Engineer: The target is a putative phage-associated protein from Cutibacterium, possibly just one domain of it.

Target sequence: MTTAYEIASYIRSRHEFSGEMQMHKLLYYVQAWSLAWDGAPLFEDRIEAWKNGPVVPSLRHTTVIADEDVRLTDQQKANIDAVLVHYADNSGTALGELSHGERPWQEARGDCAPGESCSAPITHDSMRRTYSAQSTAGVGPRRVAIPSGRQVADMDDVLSGCAAATKRWERALTLLAQ

Starting binder, 76 residues: MEEEELIDKIFEFVKKYAEKIKKKLKKKGKKFSEKILEKLLDMAFDLQKEARKKGYNLSYDEVYKKVKDELLKIFK

Predicted complex (target, then binder):
Amino acid sequence: MTTAYEIASYIRSRHEFSGEMQMHKLLYYVQAWSLAWDGAPLFEDRIEAWKNGPVVPSLRHTTVIADEDVRLTDQQKANIDAVLVHYADNSGTALGELSHGERPWQEARGDCAPGESCSAPITHDSMRRTYSAQSTAGVGPRRVAIPSGRQVADMDDVLSGCAAATKRWERALTLLAQ
Amino acid sequence: MEEEELIDKIFEFVKKYAEKIKKKLKKKGKKFSEKILEKLLDMAFDLQKEARKKGYNLSYDEVYKKVKDELLKIFK
């Protein structure tokens, strides 16, 4: 997994930011759509629900040097390009306003007073759900699948892994019905 | 396709717990909530992550659509 700086430097090699605010919002949407398409975050840094939209605090006041030589798969590069095609013509302010109307920012802000500084993280689960729903509704960027040469495991091996993972959920789901 | 078969199998794991939750809600006179739906969807995504580790590149939005539609049928 890469850092937000590495992803920002890759994006800058493809797109000139129209200010720091746009950089943070584009990083947010790149992460959001990685979660919606691939189920995994693209970078490890947390994203917080600030007043003017999602922010990656680790990159505040950071000069980002363009670098296209970041360790990314062809699919991850295609995902970033698709996100840029969809969002990058918007200003940082416009993207911040867009995020205010979407559940991940709203859910993270839930306990923060209007105008209050907020360090609440925007969760990966909330982003995954929200942008998967947008994708099925035909809203947002369109993923271009890049063929993989990787061999896949037998279905039985996959299902064994699923069965093992199911144990993580047993207690949580049982408590939900209470 | 193998992808659709895997999505159905992932739903089978989730369905087991959805049915248990449905029975418990009925006993307690409680109604299905969006929070329960969201957690069952989160489970489906976690199982899909296991498939991805094994080389299956499933589209998460397709898993979301299939699992959500089937869960809504269970909970009516």
């Amino acid at each position: 997994m890469t850092t937000a700086y590495e992803i920002a430097s890759y994006i800058r090699s493809r797109h000139e930011f129209s200010g720091e605010m746009q950089m943070h919002k584009l990083l947010y949407y790149v992460q959001a759509w990685s979660l919606a398409w691939d189920g995994a975050p693209l970078f490890e840094d947390r994203i917080e629900a600030w007043k003017n939209g999602p922010v990656v605090p680790s990159l505040r006041h950071t000069t980002v040097i363009a670098d296209e030589d970041v360790r990314l798969t062809d699919q991850q590069k295609a995902n970033i390009d698709a996100v840029l095609v969809h969002y990058a013509d918007n200003s940082g302010t416009a993207l911040g306003e867009l995020s205010h109307g979407e559940r991940p920012w709203q859910e993270a802000r839930g306990d923060c007073a209007p105008g209050e500084s907020c360090s609440a993280p925007i969760t990966h689960d909330s982003m995954r759900r929200t942008y998967s729903a947008q994708s099925t509704a035909g809203v947002g960027p369109r993923r271009v699948a890049i063929p993989s040469g990787r061999q896949v495991a037998d279905m039985d091996d996959v299902l064994s892994g699923c069965a093992a993972a199911t144990k993580r959920w047993e207690r949580a789901l049982t408590l939900l019905a209470q | 396709m193998e992808e659709e078969e895997l999505i159905d199998k992932i739903f089978e794991f989730v369905k087991k717990y959805a049915e248990k939750i449905k029975k418990k809600l009925k006993k307690k006179g409680k109604k299905f909530s969006e929070k329960i739906l969201e957690k069952l969807l989160d489970m489906a995504f976690d199982l899909q992550k296991e498939a991805r580790k094994k080389g299956y590149n499933l589209s998460y939005d397709e898993v979301y659509k299939k699992v959500k539609d089937e869960l809504l049928k269970i909970f009516k």

Where does the binder sit?

Analyst: On a mostly helical surface covering target residues L35 to G39, R128 to T136 and V152 to Q178. All structures and binding effects here come from computation rather than measurement. Each design is compared with the parent, the best design so far.

Engineer: Binder K65, in helix 3, rests against target T136. Is complex formation favoured or disfavoured by K65I?

Analyst: Disfavoured, in the prediction, and no reliable pose emerges. A branched hydrophobe may suit this polar spot less than flexible lysine.

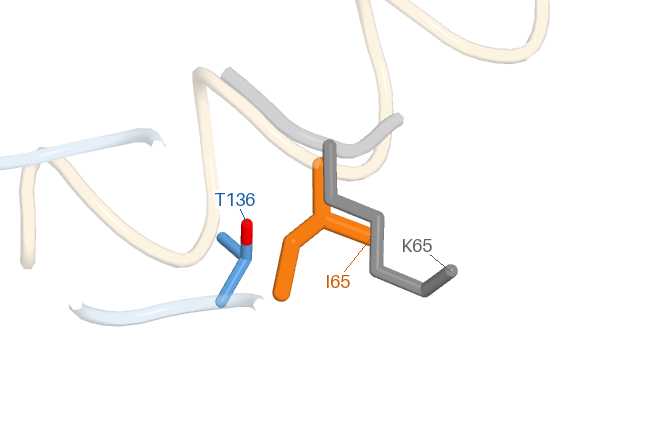
K65I beside target T136, with the old side chain gray, the new one orange and target residues blue. The close-ups each come from a single predicted structure, whose polar contacts are dashed; the description keeps to bonds found in a majority of the models.

Engineer: Binder L6, in helix 1, packs against target M155 and V158. Should L6K be avoided?

Analyst: Yes, predicted binding drops sharply. The binder has no dependable placement, probably because a charge now faces a hydrophobic patch.

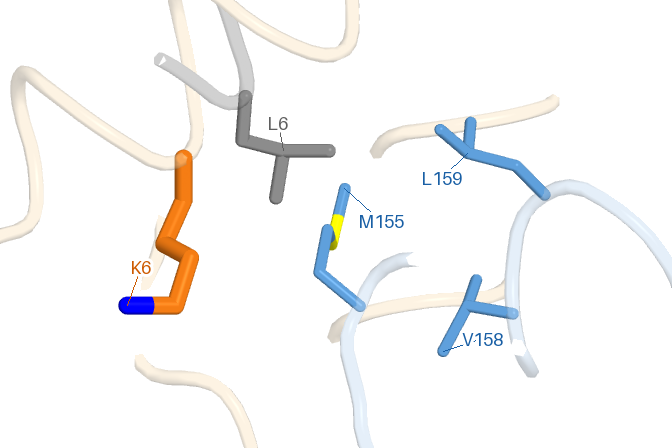
L6K with target M155, V158 and L159.

Engineer: Binder M43, in helix 2, touches target T166, W169 and L173. What would you anticipate from M43Y?

Analyst: A large predicted decline. The pose is uncertain, but burying tyrosine's hydroxyl among largely nonpolar groups could be costly.

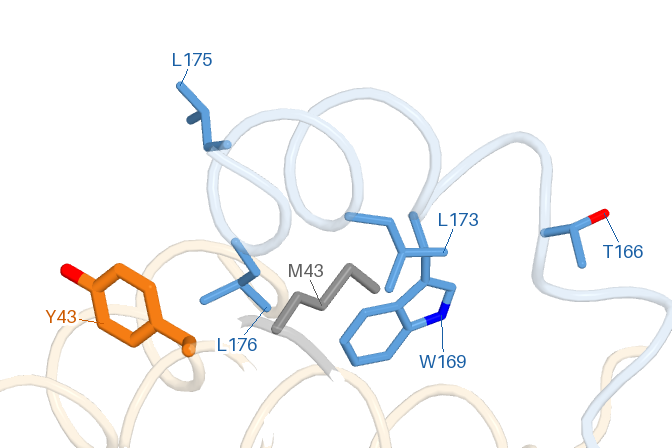
M43Y with target T166, W169 and L173.

Engineer: Binder E34, in helix 2, forms a salt bridge with target R103. Does E34A favour the complex?

Analyst: It disfavours it in the model. Alanine makes no lasting contact, and the pose shifts, taking binder F13 from target C162 and A163 to M155. The bridge may help position this parent.

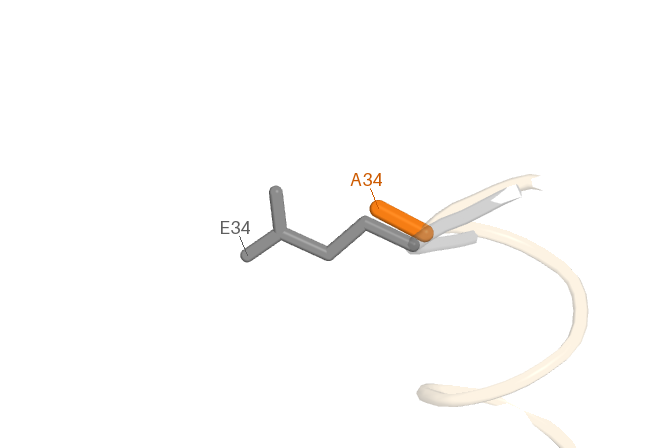
E34A, with the old binder overlaid on the new pose.

Engineer: Binder Y17, in helix 1, lies against target T166, E170 and L173. Is Y17H one to avoid?

Analyst: Yes, binding is predicted to fall. Histidine keeps only E170, so the smaller, more polar ring probably covers this helix less well.

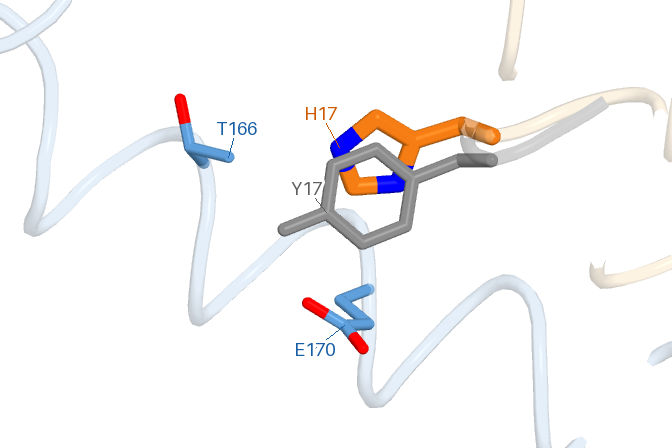
Y17H with target T166 and E170, the old binder overlaid on the new pose.

Engineer: Binder M43 again, against target T166, W169 and L173. What do you expect from M43F?

Analyst: A predicted improvement, making this the parent. Phenylalanine keeps those partners and may fill the space better. Since a ring fits, tyrosine's hydroxyl looks like the earlier problem.

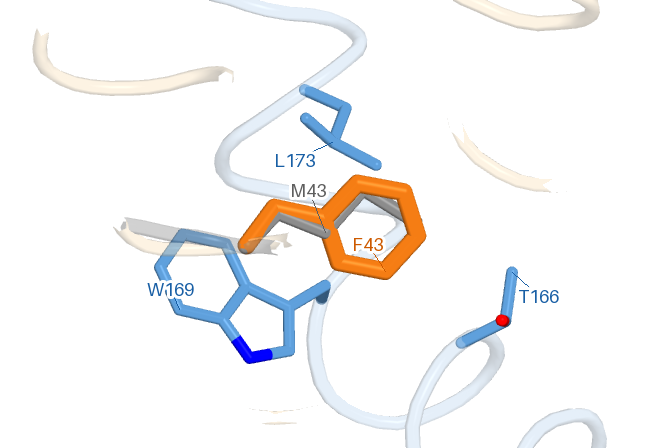
M43F with target T166, W169 and L173.

Engineer: Binder F45, in helix 2, leans on target R128 and R129. Is the complex favoured or disfavoured by F45Y?

Analyst: Disfavoured, as modelled. Tyrosine packs against target G39 and R128 and hydrogen-bonds to the G39 backbone, but R129 drops away. The new bond evidently brings no net benefit here.

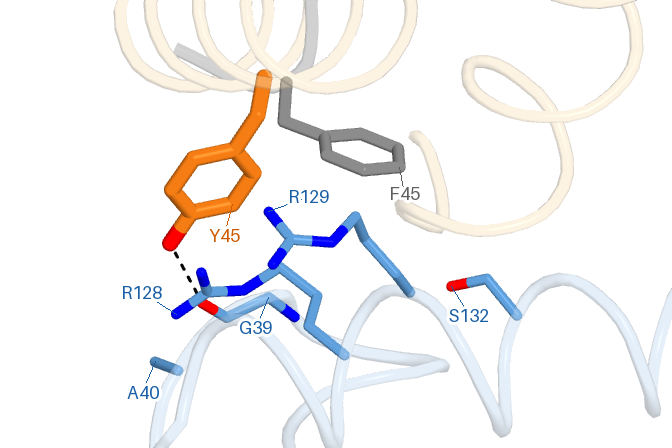
F45Y with target G39, R128 and R129.

Engineer: Binder K54, in helix 2, touches target A153 and V158, with a backbone hydrogen bond to A153. Binder Y64, in helix 3, contacts target S132 and A133. Should K54R/Y64R be avoided?

Analyst: No, it boosts predicted binding, and both swaps carry forward. R54 forms a salt bridge and a hydrogen bond with target D157, while R64 only grazes target R129 and S132. The bridge is a plausible contributor, but this pair cannot apportion credit.

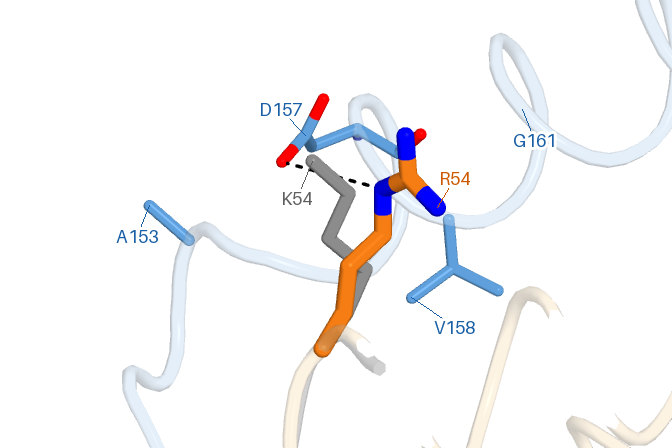
K54R with target A153, D157 and V158.

Engineer: Binder Q48, in helix 2, has no persistent target contact. What would Q48F do?

Analyst: Improve binding, by the prediction, so it joins the parent. The ring settles against target D38, and binder D42 gains a salt bridge with target R129. Extra surface coverage probably helps.

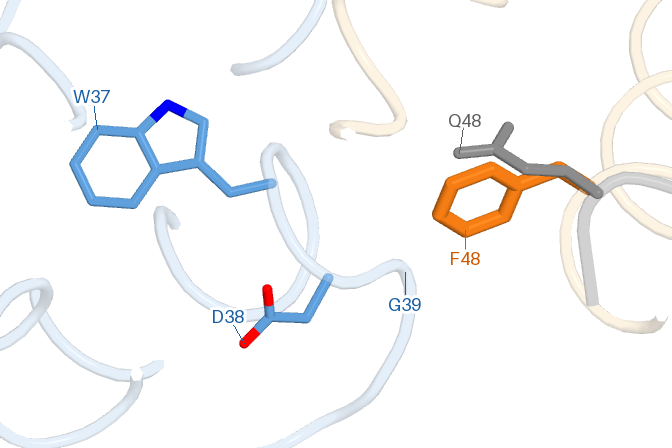
Q48F with target W37, D38 and G39.

Engineer: Binder loop residue Y56 contacts target V152 and V158 and hydrogen-bonds to the A153 backbone. Is the complex favoured by Y56A?

Analyst: Predicted formation is essentially unaffected, so the parent stays. Alanine only brushes target A153 and V158. New contacts from binder M1 and K9 to target M155 may compensate.

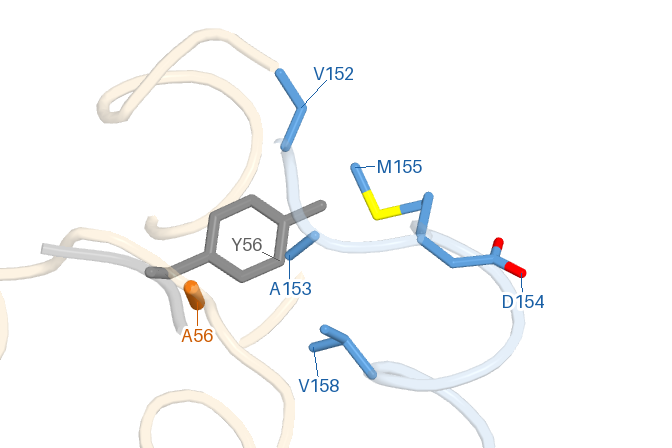
Y56A with target V152, A153 and V158.

Engineer: Binder D61, in helix 3, touches target S132 and hydrogen-bonds to S135 and, backbone to backbone, A36. Should we avoid D61E?

Analyst: Yes, modelled binding drops. Glutamate keeps both bonds but trades target S132 for W37. With the charge unchanged, the extra length probably fits less well.

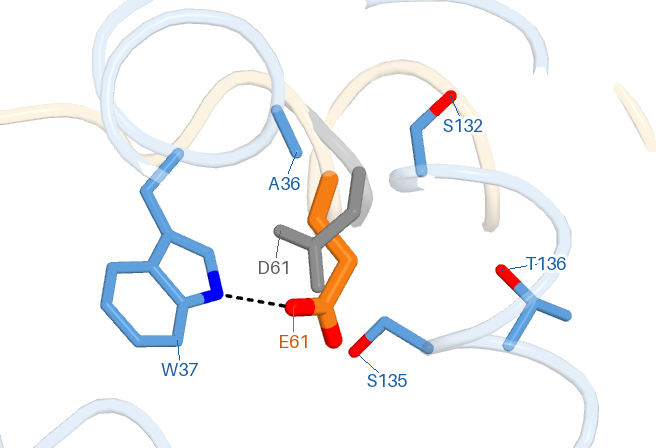
D61E with target A36, W37, S132 and S135.

Engineer: Binder R64 lightly touches target R129, S132 and A133. What do you anticipate from the reversal R64Y?

Analyst: A steep predicted decline. Tyrosine regains its packing on S132 and A133, but binder F48 loses target D38, and binder R54 loses its bridge to target D157. Position 64 may influence how the whole binder sits.

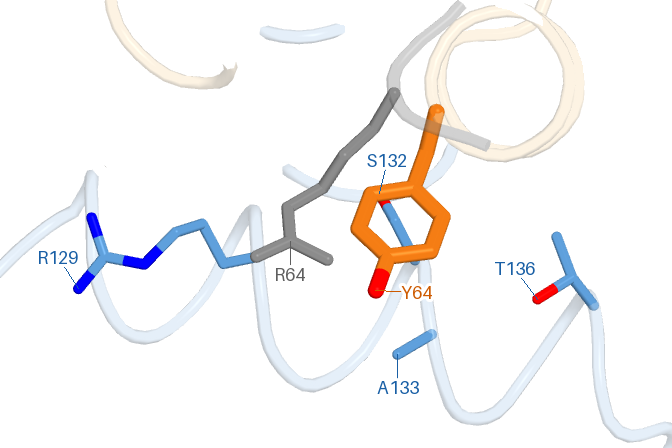
R64Y with target R129, S132 and A133.

Engineer: Binder Y56 lies by target V152, A153 and V158, and binder R64 skims the S132 area. Is the complex favoured or disfavoured by Y56F/R64Y?

Analyst: Neither in the model, and the parent stands. F56 packs against those same residues, and Y64 against target S132 and A133. Y56F appears to offset the cost of R64Y, though the contacts don't show how.

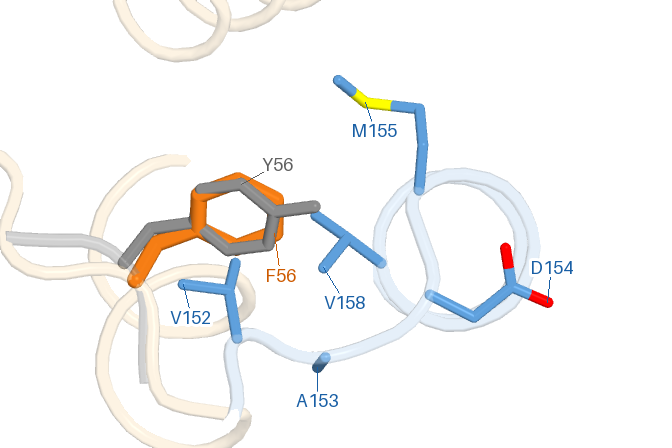
Y56F with target V152, A153 and V158.

Engineer: In helix 2, binder E38 grazes target R129, and binder R52 forms a salt bridge with target D38, near the like-charged R143. Should E38V/R52Q be avoided?

Analyst: Yes, expected binding falls. V38 makes no steady contact, and Q52 hydrogen-bonds to the backbone of target D38. Losing the bridge may matter, but neither swap is isolated.

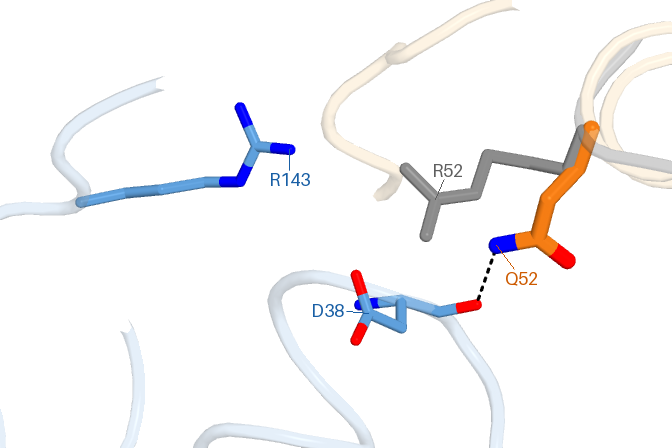
R52Q with target D38 and R143.

Engineer: Binder F45 now sits against target G39 and R128. What would you expect from F45Y in this parent?

Analyst: Essentially no predicted change, so it isn't kept. Tyrosine retains the packing and hydrogen-bonds to R128 and the G39 backbone. Those bonds may merely repay the hydroxyl's lost contact with water.

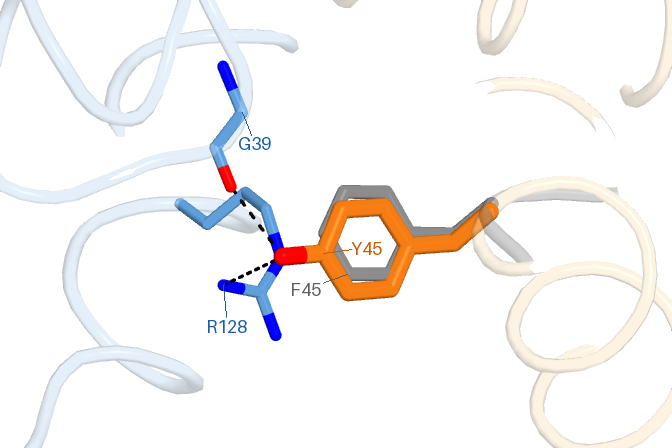
F45Y with target G39 and R128.

Engineer: Binder K39, in helix 2, lies along target W169 and L176. Does K39I favour or disfavour the complex?

Analyst: Neither, as computed, and the parent remains. Isoleucine keeps only L176. Lysine's long carbon chain probably already supplies enough nonpolar contact.

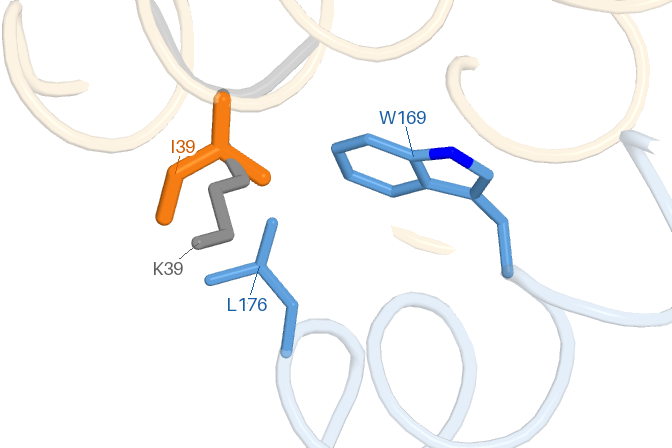
K39I with target W169 and L176.

Engineer: Binder K24, in helix 1, touches target A177, and binder D61 engages target A36, S132 and S135. Is K24Q/D61E best avoided?

Analyst: Yes, predicted binding drops heavily. Q24 still touches A177, and E61 hydrogen-bonds to target W37 and S135, but binder F48 and D42 lose target D38 and R129, respectively. D61E alone costs less, suggesting K24Q adds harm in this combination.

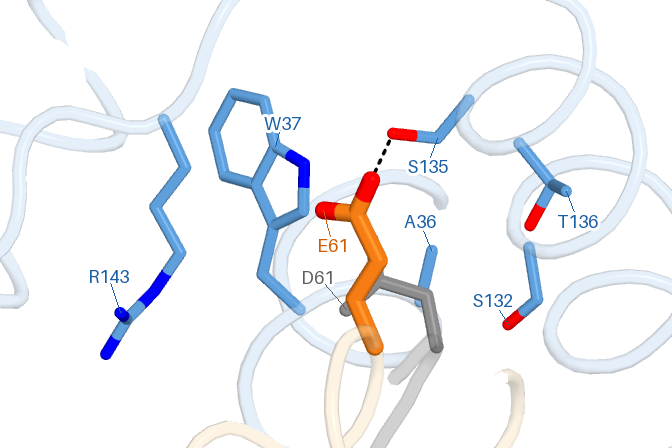
D61E with target W37, S132 and S135.

Engineer: Binder loop residue L58 makes only glancing contact with target W37 and R143. What do you anticipate from L58I?

Analyst: A large modelled decline. Isoleucine still brushes W37, but binder F48 loses target D38 and binder Y60 loses target A36. Branching next to the backbone may reshape the loop and displace its neighbours.

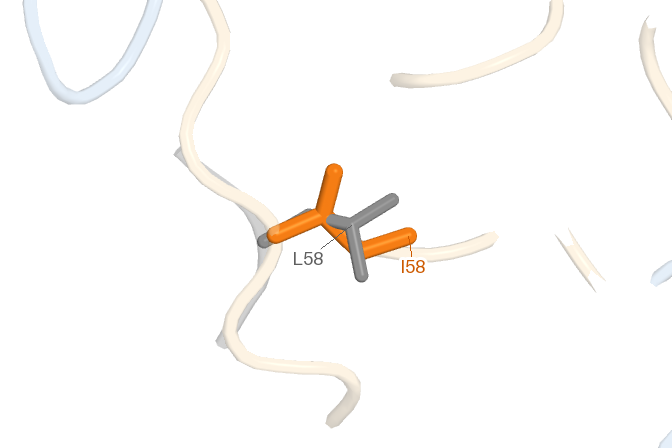
Close-up of the L58I swap.

Engineer: Which design is best overall?

Analyst: The one carrying M43F/Q48F/K54R/Y64R. It has a confidently modelled interface and is predicted to bind far better than the start.

Final binder: MEEEELIDKIFEFVKKYAEKIKKKLKKKGKKFSEKILEKLLDFAFDLFKEARKRGYNLSYDEVRKKVKDELLKIFK

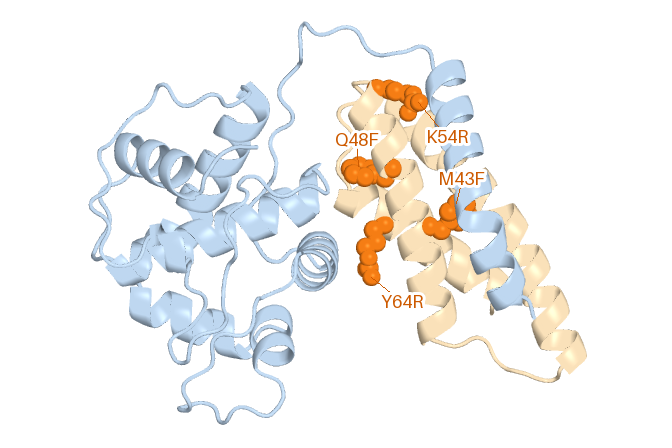
The final complex, with the target pale blue, the binder pale orange and side chains that differ from the start as orange spheres.

Engineer: So what does this target want from a binder?

Analyst: The predictions favour nonpolar packing along the target's M155 to L176 stretch: binder L6 against M155 and V158, Y17 reaching L173, and F43 against T166, W169 and L173. Binder F48 adds a ring over target D38.

Around that packing, they favour binder R54 by target D157, the short D61 by target S135, and K65 by target T136. Binder R52, bridging to target D38, is worth retaining on less direct evidence. Keep leucine at binder position 58, and arginine at 64 while 56 is tyrosine. Positions 39 and 56 are more forgiving.

They argue against lysine at 6, histidine at 17, a hydroxyl at 43, glutamate at 61 and isoleucine at 58 or 65. Extra hydrogen bonds from tyrosine at 45 bring no predicted gain.